Biochemist: The target is a branched-chain amino acid aminotransferase from unclassified Flavobacteriales: MKKLIFILSTVVLVACQENNKEQEKEVVSEEIEVIVTKHGMDITEEGAITAAEFLAQFEGKDSLYTKLIAPINEVCAKKGCWMTINLGDDKDMRVTFKDYDFFVPKDAAGRFAIVQGFAKIDTTSVATLKHYLEDAEASQEEIDAVTEPEINYSFEAEGVIIKEEKLITKGE

The starting antibody Fv, numbered sequentially along each chain with heavy and light residues marked H: and L:, is: VH: QVQLQQWGAGLLKPSETLSLTCAVYGGSLGLDPLSWIRQPPGKGLEWIGEIYRRGTTNYNPSLKSRVTMSVDTSKNQFSLKVSSVTAADTAVYFCARLNLMRTPFDVWGKGTTVTVSS VL: QSVLTQPPSASGTPGQRVSISCSGSSSNIGRSSVWWYQQLPGTAPKLLIFRNNQRPSGVPDRFSGSKSGTSASLAISGLRSEDEADYYCAAYDNRRIAGVFGTGTKVTVL

A model of the two together, with the target as the first chain:
């Protein structure tokens, strides 16, 4: 709408008449640096499905070999030996790494992962749940409250790509 | 620098669908999600949900049955719909780029006041 | 819907220190970083503290944050009249797969 664009331009004009030339600053501030790291088997992003496509394809199955891309919600604080990825629709999936031959950066939460490997329905024992809580530095009271196993989505990854996009700015 | 401009219908009757749009100017959200947050008059902030450019959505469980978010990547526009509104949905609605796991570079829209008549 | 509990109010006189608590659980503050927002009347929230204890450029060092276990705290030292505002903590909740805000604290400068 011309009105919306004009109102936005008016705000820029009120800030400064020289701000009509801020297209140069906005162009510079719009540059994005892509940072990619690879872990485990050498894979590519090509052919990765979305979390929604994964959930649709996995419905009614016990396992599925696939490659998907999703945001990372959490990484193990100690060694990066597991992570969770955001599937949307209030679902996450715990990703472990084949034979524990590789790990991911502990600071990867909030980035994107491409993972290739096997998805499955997983039952997590009480002992393992307590271990996860210990890794997350949960209180002893919370650890002691674990009395039942969990049934969750899990994924054993053969290869992982971690992907981040940063705005290129001079103050960073 | 990224700016968020938001618009939509501000006055609704009960049972109507609230529909708001948030447009991204001056850059892109990158891999960060676009979030919607609301604030009823005199009350606190309530996180409604988030949507990533690739379409992944997460919704506040208390609102999930009535909320739909979508993205038009060709226009850099994000939409919020809340169905079957009541007076309890009266609030200021904000869109924001938030990544509560990683980056400090949040950006907020100015807010849109939505009133549901009684 | 909030799972992060804050006191509804806090007050102090100019120059005093005011602290605001934020109480959560192992699924949010216990596993995720805490963020703090300041909201002046009639405006959108503004980021004050990120990742528990870090300040964005332009935020005075009299604002500080900390986190212990499933709780966090925002401290305002050298309280000034312009600090009169609402303050919210926020975190990601890994069980709900959702962001959550605290209940909010109104700071009054006496």
């Amino acid at each position: 709408m011309k009105k919306l664009i004009f109102i936005l331009s008016t705000v820029v004009l009120v800030a400064c008449q020289e701000n009509n030339k801020e297209q140069e600053k906005e162009v510079v501030s719009e540059e994005i640096e892509v940072i990619v790291t690879k872990h485990g088997m050498d894979i590519t992003e090509e052919g990765a499905i979305t979390a929604a496509e994964f959930l649709a394809q996995f419905e009614g199955k016990d396992s599925l070999y696939t490659k998907l891309i999703a945001p990372i919600n959490e990484v193990c604080a100690k060694k990066g030996c597991w992570m969770t990825i955001n599937l949307g629709d209030d679902k996450d999936m715990r990703v472990t790494f084949k034979d524990y031959d590789f790990f991911v950066p502990k600071d990867a939460a909030g980035r994107f992962a491409i993972v290739q490997g096997f998805a499955k329905i997983d039952t997590t024992s009480v002992a393992t749940l307590k271990h996860y809580l210990e890794d997350a530095e949960a209180s002893q009271e919370e650890i002691d409250a674990v009395t039942e196993p969990e049934i969750n989505y899990s994924f054993e990854a053969e290869g992982v790509i971690i992907k981040e996009e940063k705005l290129i700015t001079k103050g960073e | 620098q990224v700016q968020l401009q938001q618009w939509g219908a501000g006055l609704l009757k009960p049972s109507e669908t609230l529909s708001l749009t948030c447009a991204v100017y001056g850059g892109s959200l990158g891999l960060d999600p676009l979030s919607w947050i609301r604030q009823p008059p005199g009350k606190g902030l309530e996180w409604i949900g988030e949507i990533y450019r690739r379409g992944t959505t997460n919704y506040n469980p208390s609102l999930k049955s009535r909320v739909t978010m979508s993205v038009d990547t060709s226009k850099n526009q994000f939409s919020l719909k809340v169905s079957s509104v009541t007076a309890a949905d009266t609030a200021v609605y904000f869109c924001a780029r938030l990544n509560l796991m990683r980056t400090p570079f949040d950006v907020w829209g100015k807010g849109t006041t939505v009133t549901v008549s009684s | 819907q909030s799972v992060l509990t804050q006191p509804p109010s806090a007050s102090g006189t100019p120059g005093q220190r005011v602290s605001i608590s934020c109480s959560g659980s192992s699924s949010n503050i216990g596993r995720s970083s805490v963020w703090w927002y300041q909201q002046l009347p009639g405006t959108a929230p503004k980021l004050l503290i990120f990742r528990n204890n870090q300040r964005p450029s332009g935020v005075p060092d009299r604002f500080s944050g900390s986190k212990s276990g499933t709780s966090a705290s925002l401290a305002i030292s050298g309280l000034r009249s312009e600090d009169e505002a609402d303050y919210y903590c926020a975190a990601y909740d890994n069980r709900r797969i959702a962001g959550v805000f605290g209940t909010g604290t109104k700071v009054t400068v006496l």

Structural biologist: All structures and binding effects here are computed predictions, not experimental findings.

Biochemist: If we change H:Arg102 to Ser, do we lose affinity?

Structural biologist: Yes, predicted affinity falls sharply. This CDR-H3 arginine hydrogen-bonds to the target's Asp107 backbone, forms a salt bridge with Glu164, and lies against Gly110 and the like-charged Arg111. Serine lacks that reach and charge, which may matter in this starting design, but the candidate has no reliable pose to inspect.

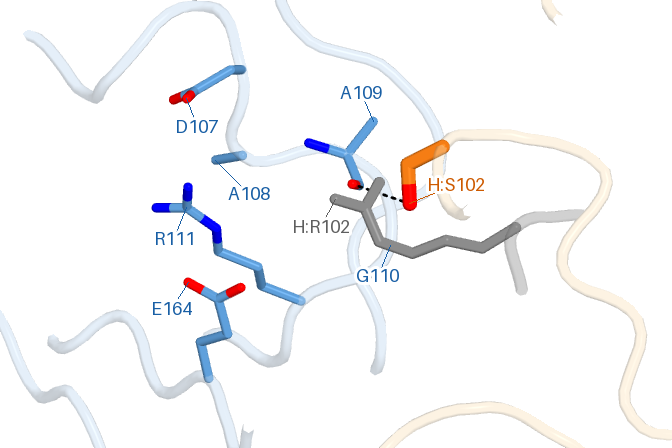
H:Arg102 to Ser, with the old side chain gray, the new one orange, and target residues including Asp107, Arg111 and Glu164 blue. These views use one predicted model apiece and draw its polar contacts as dashes; a bond that most other predictions lack is treated as absent in the text.

Biochemist: Does pairing H:Asn58 to Val with L:Gly30 to Trp loosen the hold on the target?

Structural biologist: Yes, the modelled hold is much weaker, so we keep the starting design. H:Asn58 in CDR-H2 hydrogen-bonds to target Asn86, which valine's side chain cannot do. L:Gly30 in CDR-L1 grazes target Ala136, and tryptophan adds considerable bulk. Either replacement could be responsible, and the new placement is uncertain.

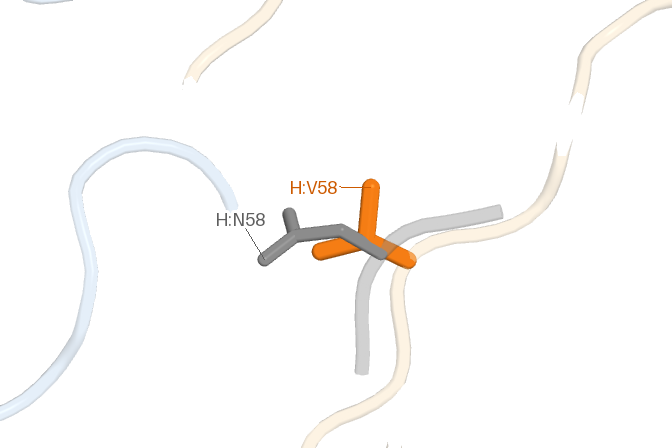
H:Asn58 to Val, with the old binder overlaid on the new pose and no target residue close enough to draw.

Biochemist: Is H:Thr56 to Val an improvement or a regression?

Structural biologist: A predicted improvement, and it becomes the current lead. The CDR-H2 threonine only brushes target Ala51, Asn86, Leu87 and Gly88, whereas valine settles against Pro71 and Asn86. Exchanging a hydroxyl for a methyl keeps the branched shape and probably suits the nonpolar proline ring better.

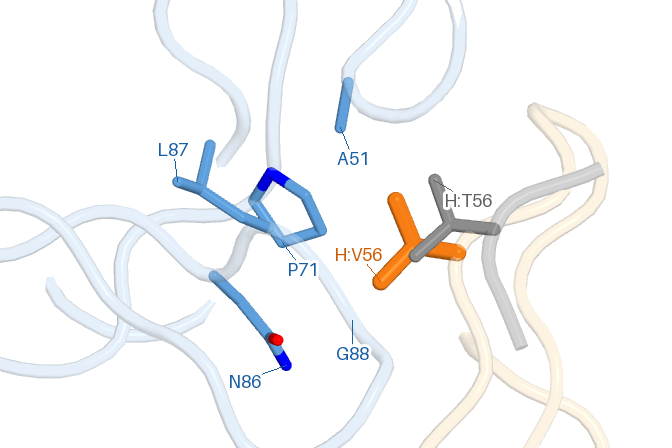
H:Thr56 to Val, with target Ala51, Pro71, Asn86, Leu87 and Gly88.

Biochemist: What does L:Ile97 to Ser do to binding strength?

Structural biologist: Predicted strength drops greatly, so isoleucine stays. From CDR-L3 it rests against target Asp90 and Asp92. Even charged residues offer carbon surfaces for packing, and serine may be too small to cover them, though no trustworthy pose emerges to confirm this.

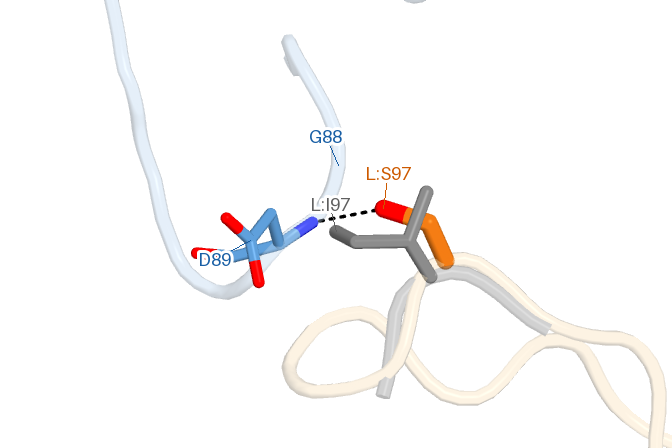
L:Ile97 to Ser, with the old binder overlaid on the new pose near target Gly88 and Asp89.

Biochemist: If we combine L:Tyr92 to Arg and L:Asn94 to Leu, do we lose affinity?

Structural biologist: No, we are predicted to gain it, and both CDR-L3 replacements join the current lead. Tyrosine only skims target Asn73 and Asn86, while the flexible arginine hydrogen-bonds to Asn73. Leucine packs against target Glu74, where asparagine makes glancing contact with Asn73, Glu74 and Asp92. A backbone hydrogen bond from H:Val2 to target Glu30 is lost. This candidate alone cannot tell us which replacement helps.

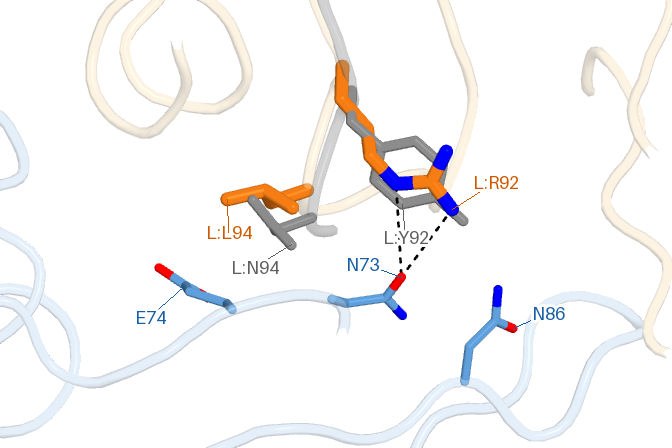
L:Tyr92 to Arg and L:Asn94 to Leu, with target Asn73, Glu74 and Asn86.

Biochemist: Does H:Arg102 to Asn together with L:Ser26 to Glu reduce the hold?

Structural biologist: Yes, the computed hold is greatly reduced, and neither is kept. The binder adopts another pose, with H:Asn102 meeting the target's Asp42 backbone and Ile43 instead of the patch around Gly110 and Glu164. L:Ser26 in CDR-L1 lightly touches target Glu142, but glutamate finds no lasting partner. Repulsion between those acids could contribute, as could losing the arginine's contacts.

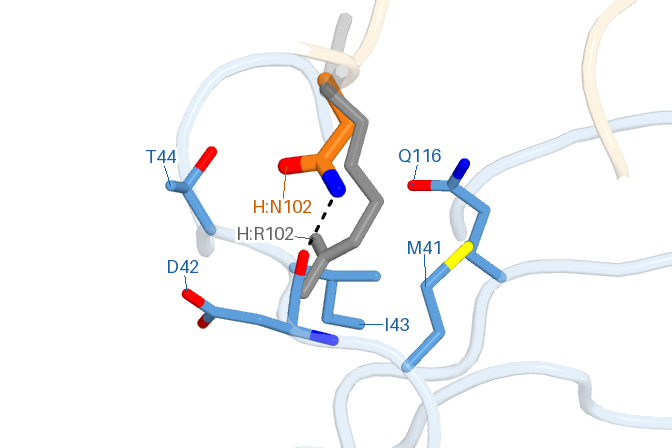
H:Arg102 to Asn, with the old binder overlaid on the new pose near target Met41, Asp42, Ile43 and Thr44.

Biochemist: Is H:Leu31 to Tyr an improvement or a regression over the current lead?

Structural biologist: A large predicted regression, so leucine stays. It nestles from CDR-H1 against target Phe112, Lys163, Glu164 and Glu165. With tyrosine the pose changes: the ring lies against target Tyr65, Lys98, Phe118 and Glu158, with a hydrogen bond to Glu156. The original site may not accommodate the larger, stiffer side chain.

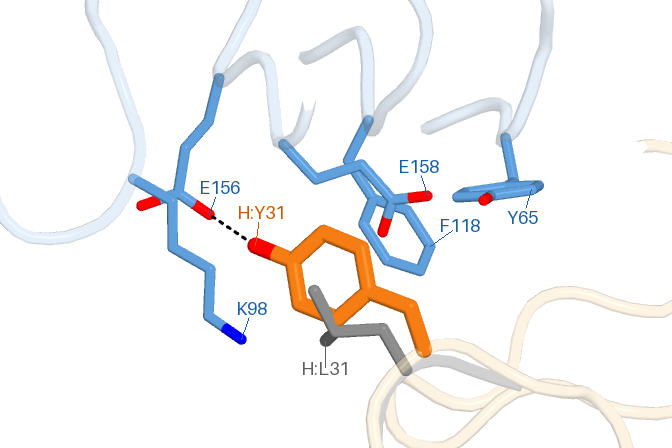
H:Leu31 to Tyr, with the old binder overlaid on the new pose near target Tyr65, Lys98, Phe118, Glu156 and Glu158.

Biochemist: How does L:Arg95 to Ser affect binding strength?

Structural biologist: Modelled strength decreases steeply, and we keep arginine. It forms a salt bridge from CDR-L3 to target Glu142, whereas serine has no persistent contact and the binder sits differently. These contacts do not establish whether the bridge itself or some other role of the arginine matters.

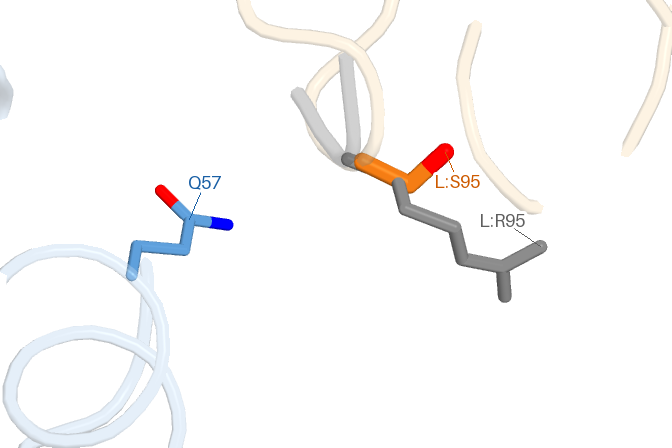
L:Arg95 to Ser, with the old binder overlaid on the new pose near target Gln57.

Biochemist: If we make H:Arg102 to Ser in the current lead, do we lose affinity?

Structural biologist: No, predicted affinity is roughly kept, though the current lead stands. Serine just grazes target Ala109, giving up the arginine's hydrogen bonds, packing and salt bridge. H:Leu31 trades packing against target Glu164 for a backbone hydrogen bond to Glu165, and the L:Arg95 bridge disappears. Since the same replacement is so damaging in the starting design, the intervening gains may make the interface less dependent on this arginine.

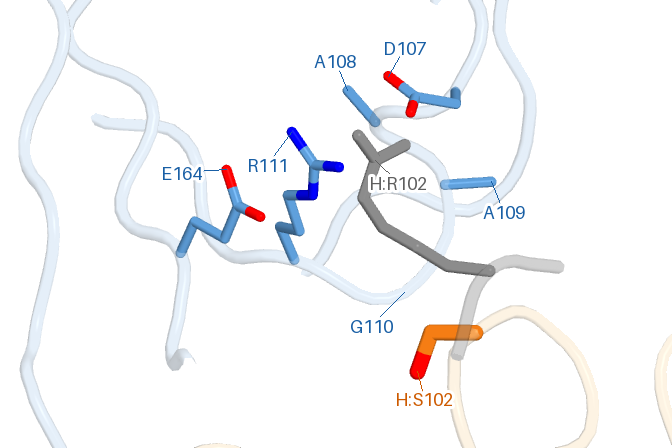
H:Arg102 to Ser, with target Asp107, Ala109, Gly110, Arg111 and Glu164.

Biochemist: Does reverting L:Leu94 to Asn weaken the hold?

Structural biologist: No, the expected hold is about the same, and leucine remains. Packing against target Glu74 gives way to faint contact with Asn73 and Glu74. The H:Arg102 bond to the target's Ala109 backbone and the L:Arg95 bridge also go. This suggests that L:Arg92 supplies most of the earlier paired gain.

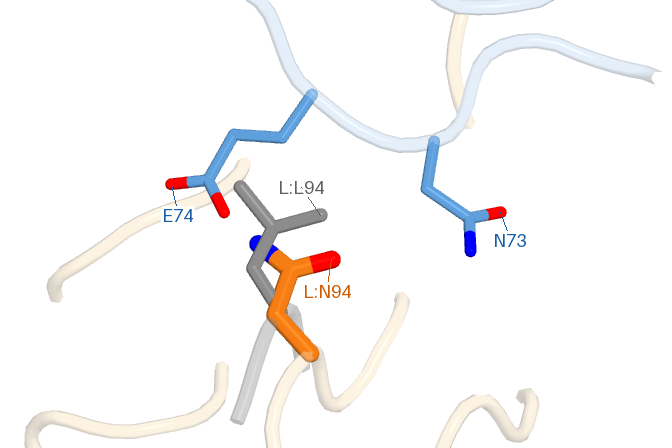
L:Leu94 to Asn, with target Asn73 and Glu74.

Biochemist: For binding, is H:Met101 to Leu a step forward or back?

Structural biologist: A predicted step forward, making this the current lead. Both side chains pack from CDR-H3 against target Asn73, Ala109 and Gly110, so the contacts do not explain the gain. Perhaps the less flexible leucine fits at a lower cost in mobility. The L:Arg95 bridge is lost here too, so that bridge appears dispensable.

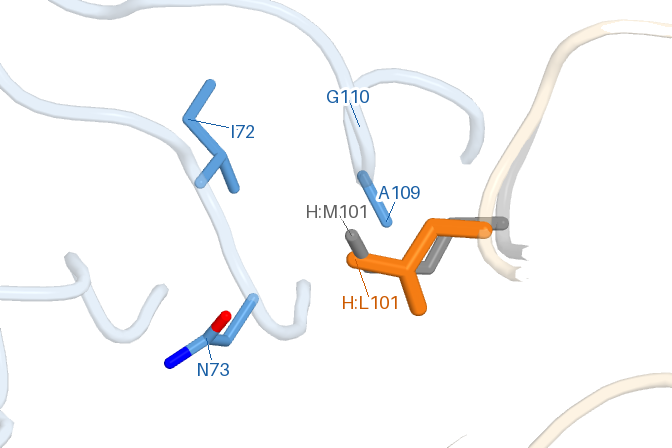
H:Met101 to Leu, with target Ile72, Asn73, Ala109 and Gly110.

Biochemist: What is the impact of H:Val56 to Asn on binding strength?

Structural biologist: Computed strength decreases, so valine stays. Asparagine hydrogen-bonds to the target's Asn86 backbone but gives up packing against Pro71 and Asn86, while H:Arg54 loses its packing against target Phe112. With both threonine and asparagine trailing valine, this spot seems to prefer a nonpolar side chain.

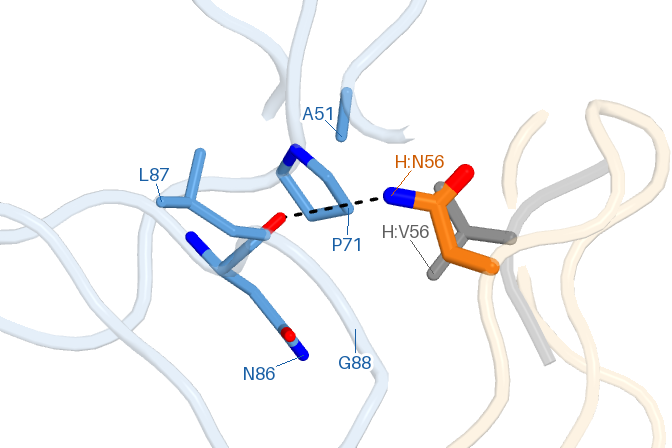
H:Val56 to Asn, with target Ala51, Pro71, Asn86, Leu87 and Gly88.

Biochemist: If we combine H:Leu101 to Asn and H:Arg102 to Glu, do we lose affinity?

Structural biologist: Yes, predicted affinity falls a long way, and both are dropped. Asparagine retains only a light touch on target Gly110. Glutamate lies against target Ala109 and Gly110 but lacks the arginine's links to Asp107 and Glu164. H:Arg54 packing against Phe112 and the H:Asn99 bond to the Gly110 backbone also vanish. Lost nonpolar packing and a negative charge near target acids are both plausible causes.

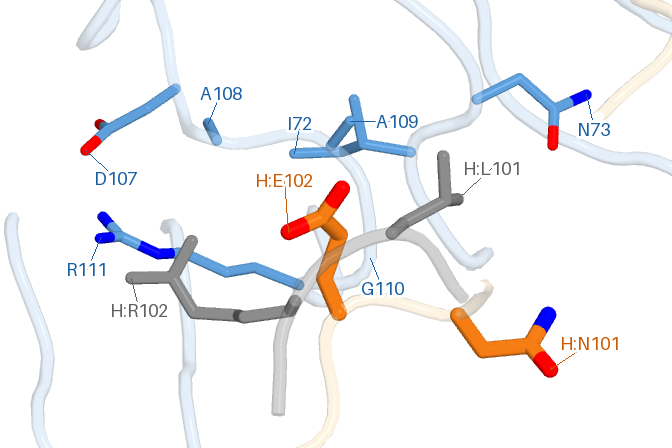
H:Leu101 to Asn and H:Arg102 to Glu, with target Asn73, Asp107, Ala109, Gly110 and Arg111.

Biochemist: Does L:Ser32 to Gly reduce the hold?

Structural biologist: No, the modelled hold is essentially unaffected, and the current lead stands. Neither residue at this CDR-L1 position engages the target consistently, which probably explains the tolerance.

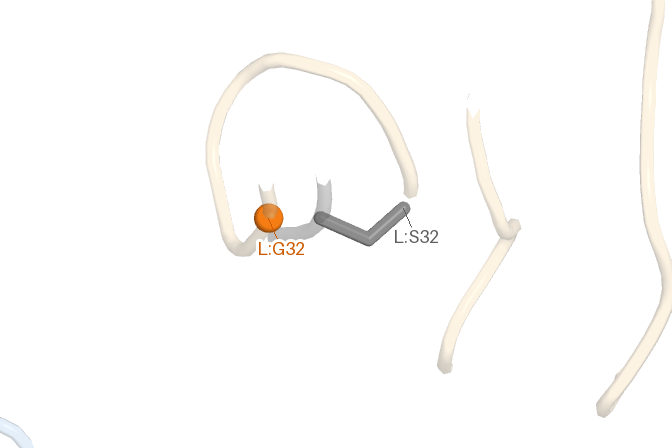
L:Ser32 to Gly, with no target residue close enough to draw.

Biochemist: Which candidate is best overall?

Structural biologist: The one carrying H:Thr56 to Val, H:Met101 to Leu, L:Tyr92 to Arg and L:Asn94 to Leu. It is predicted to bind far better than the start, with a confidently modelled interface: VH: QVQLQQWGAGLLKPSETLSLTCAVYGGSLGLDPLSWIRQPPGKGLEWIGEIYRRGVTNYNPSLKSRVTMSVDTSKNQFSLKVSSVTAADTAVYFCARLNLLRTPFDVWGKGTTVTVSS VL: QSVLTQPPSASGTPGQRVSISCSGSSSNIGRSSVWWYQQLPGTAPKLLIFRNNQRPSGVPDRFSGSKSGTSASLAISGLRSEDEADYYCAARDLRRIAGVFGTGTKVTVL

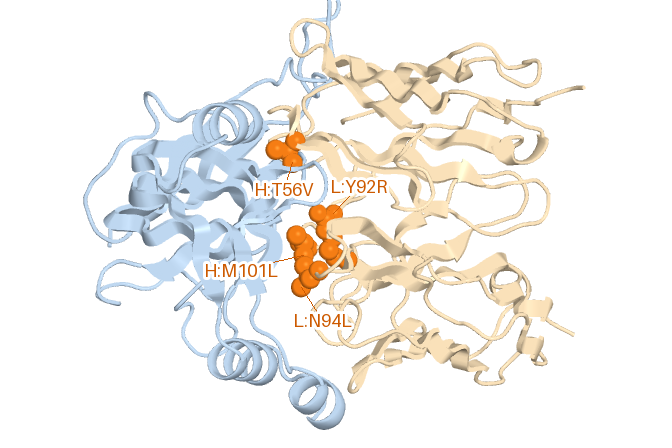
The final complex, with the target pale blue, the binder pale orange and side chains that differ from the start as orange spheres.

Biochemist: What does this target want from a binder?

Structural biologist: The predictions favor branched nonpolar side chains: H:Val56 against target Pro71 and Asn86, H:Leu101 against Asn73, Ala109 and Gly110, H:Leu31 beside Phe112, and L:Ile97 along Asp90 to Asp92.

Polar contacts accompany that packing. H:Asn58 hydrogen-bonds to target Asn86, and H:Thr57 pairs backbones with Asp89. Target acids meet positive partners: Glu164 with H:Arg102, Glu165 with H:Arg53, Glu45 with H:Arg54, Glu74 with L:Arg31, and Asp89 and Asp90 with H:Lys64. Of those partners only H:Arg102 is varied, and its importance depends on the background. L:Arg92 and L:Arg95 also appear favored, although neither is a prominent contact in the final interface.

The predictions leave some latitude at L:Ser32 and L:Leu94. They argue against tyrosine at H:31, small polar residues at H:56 or L:97 and serine at L:95, and against giving up H:Leu101 and H:Arg102 together.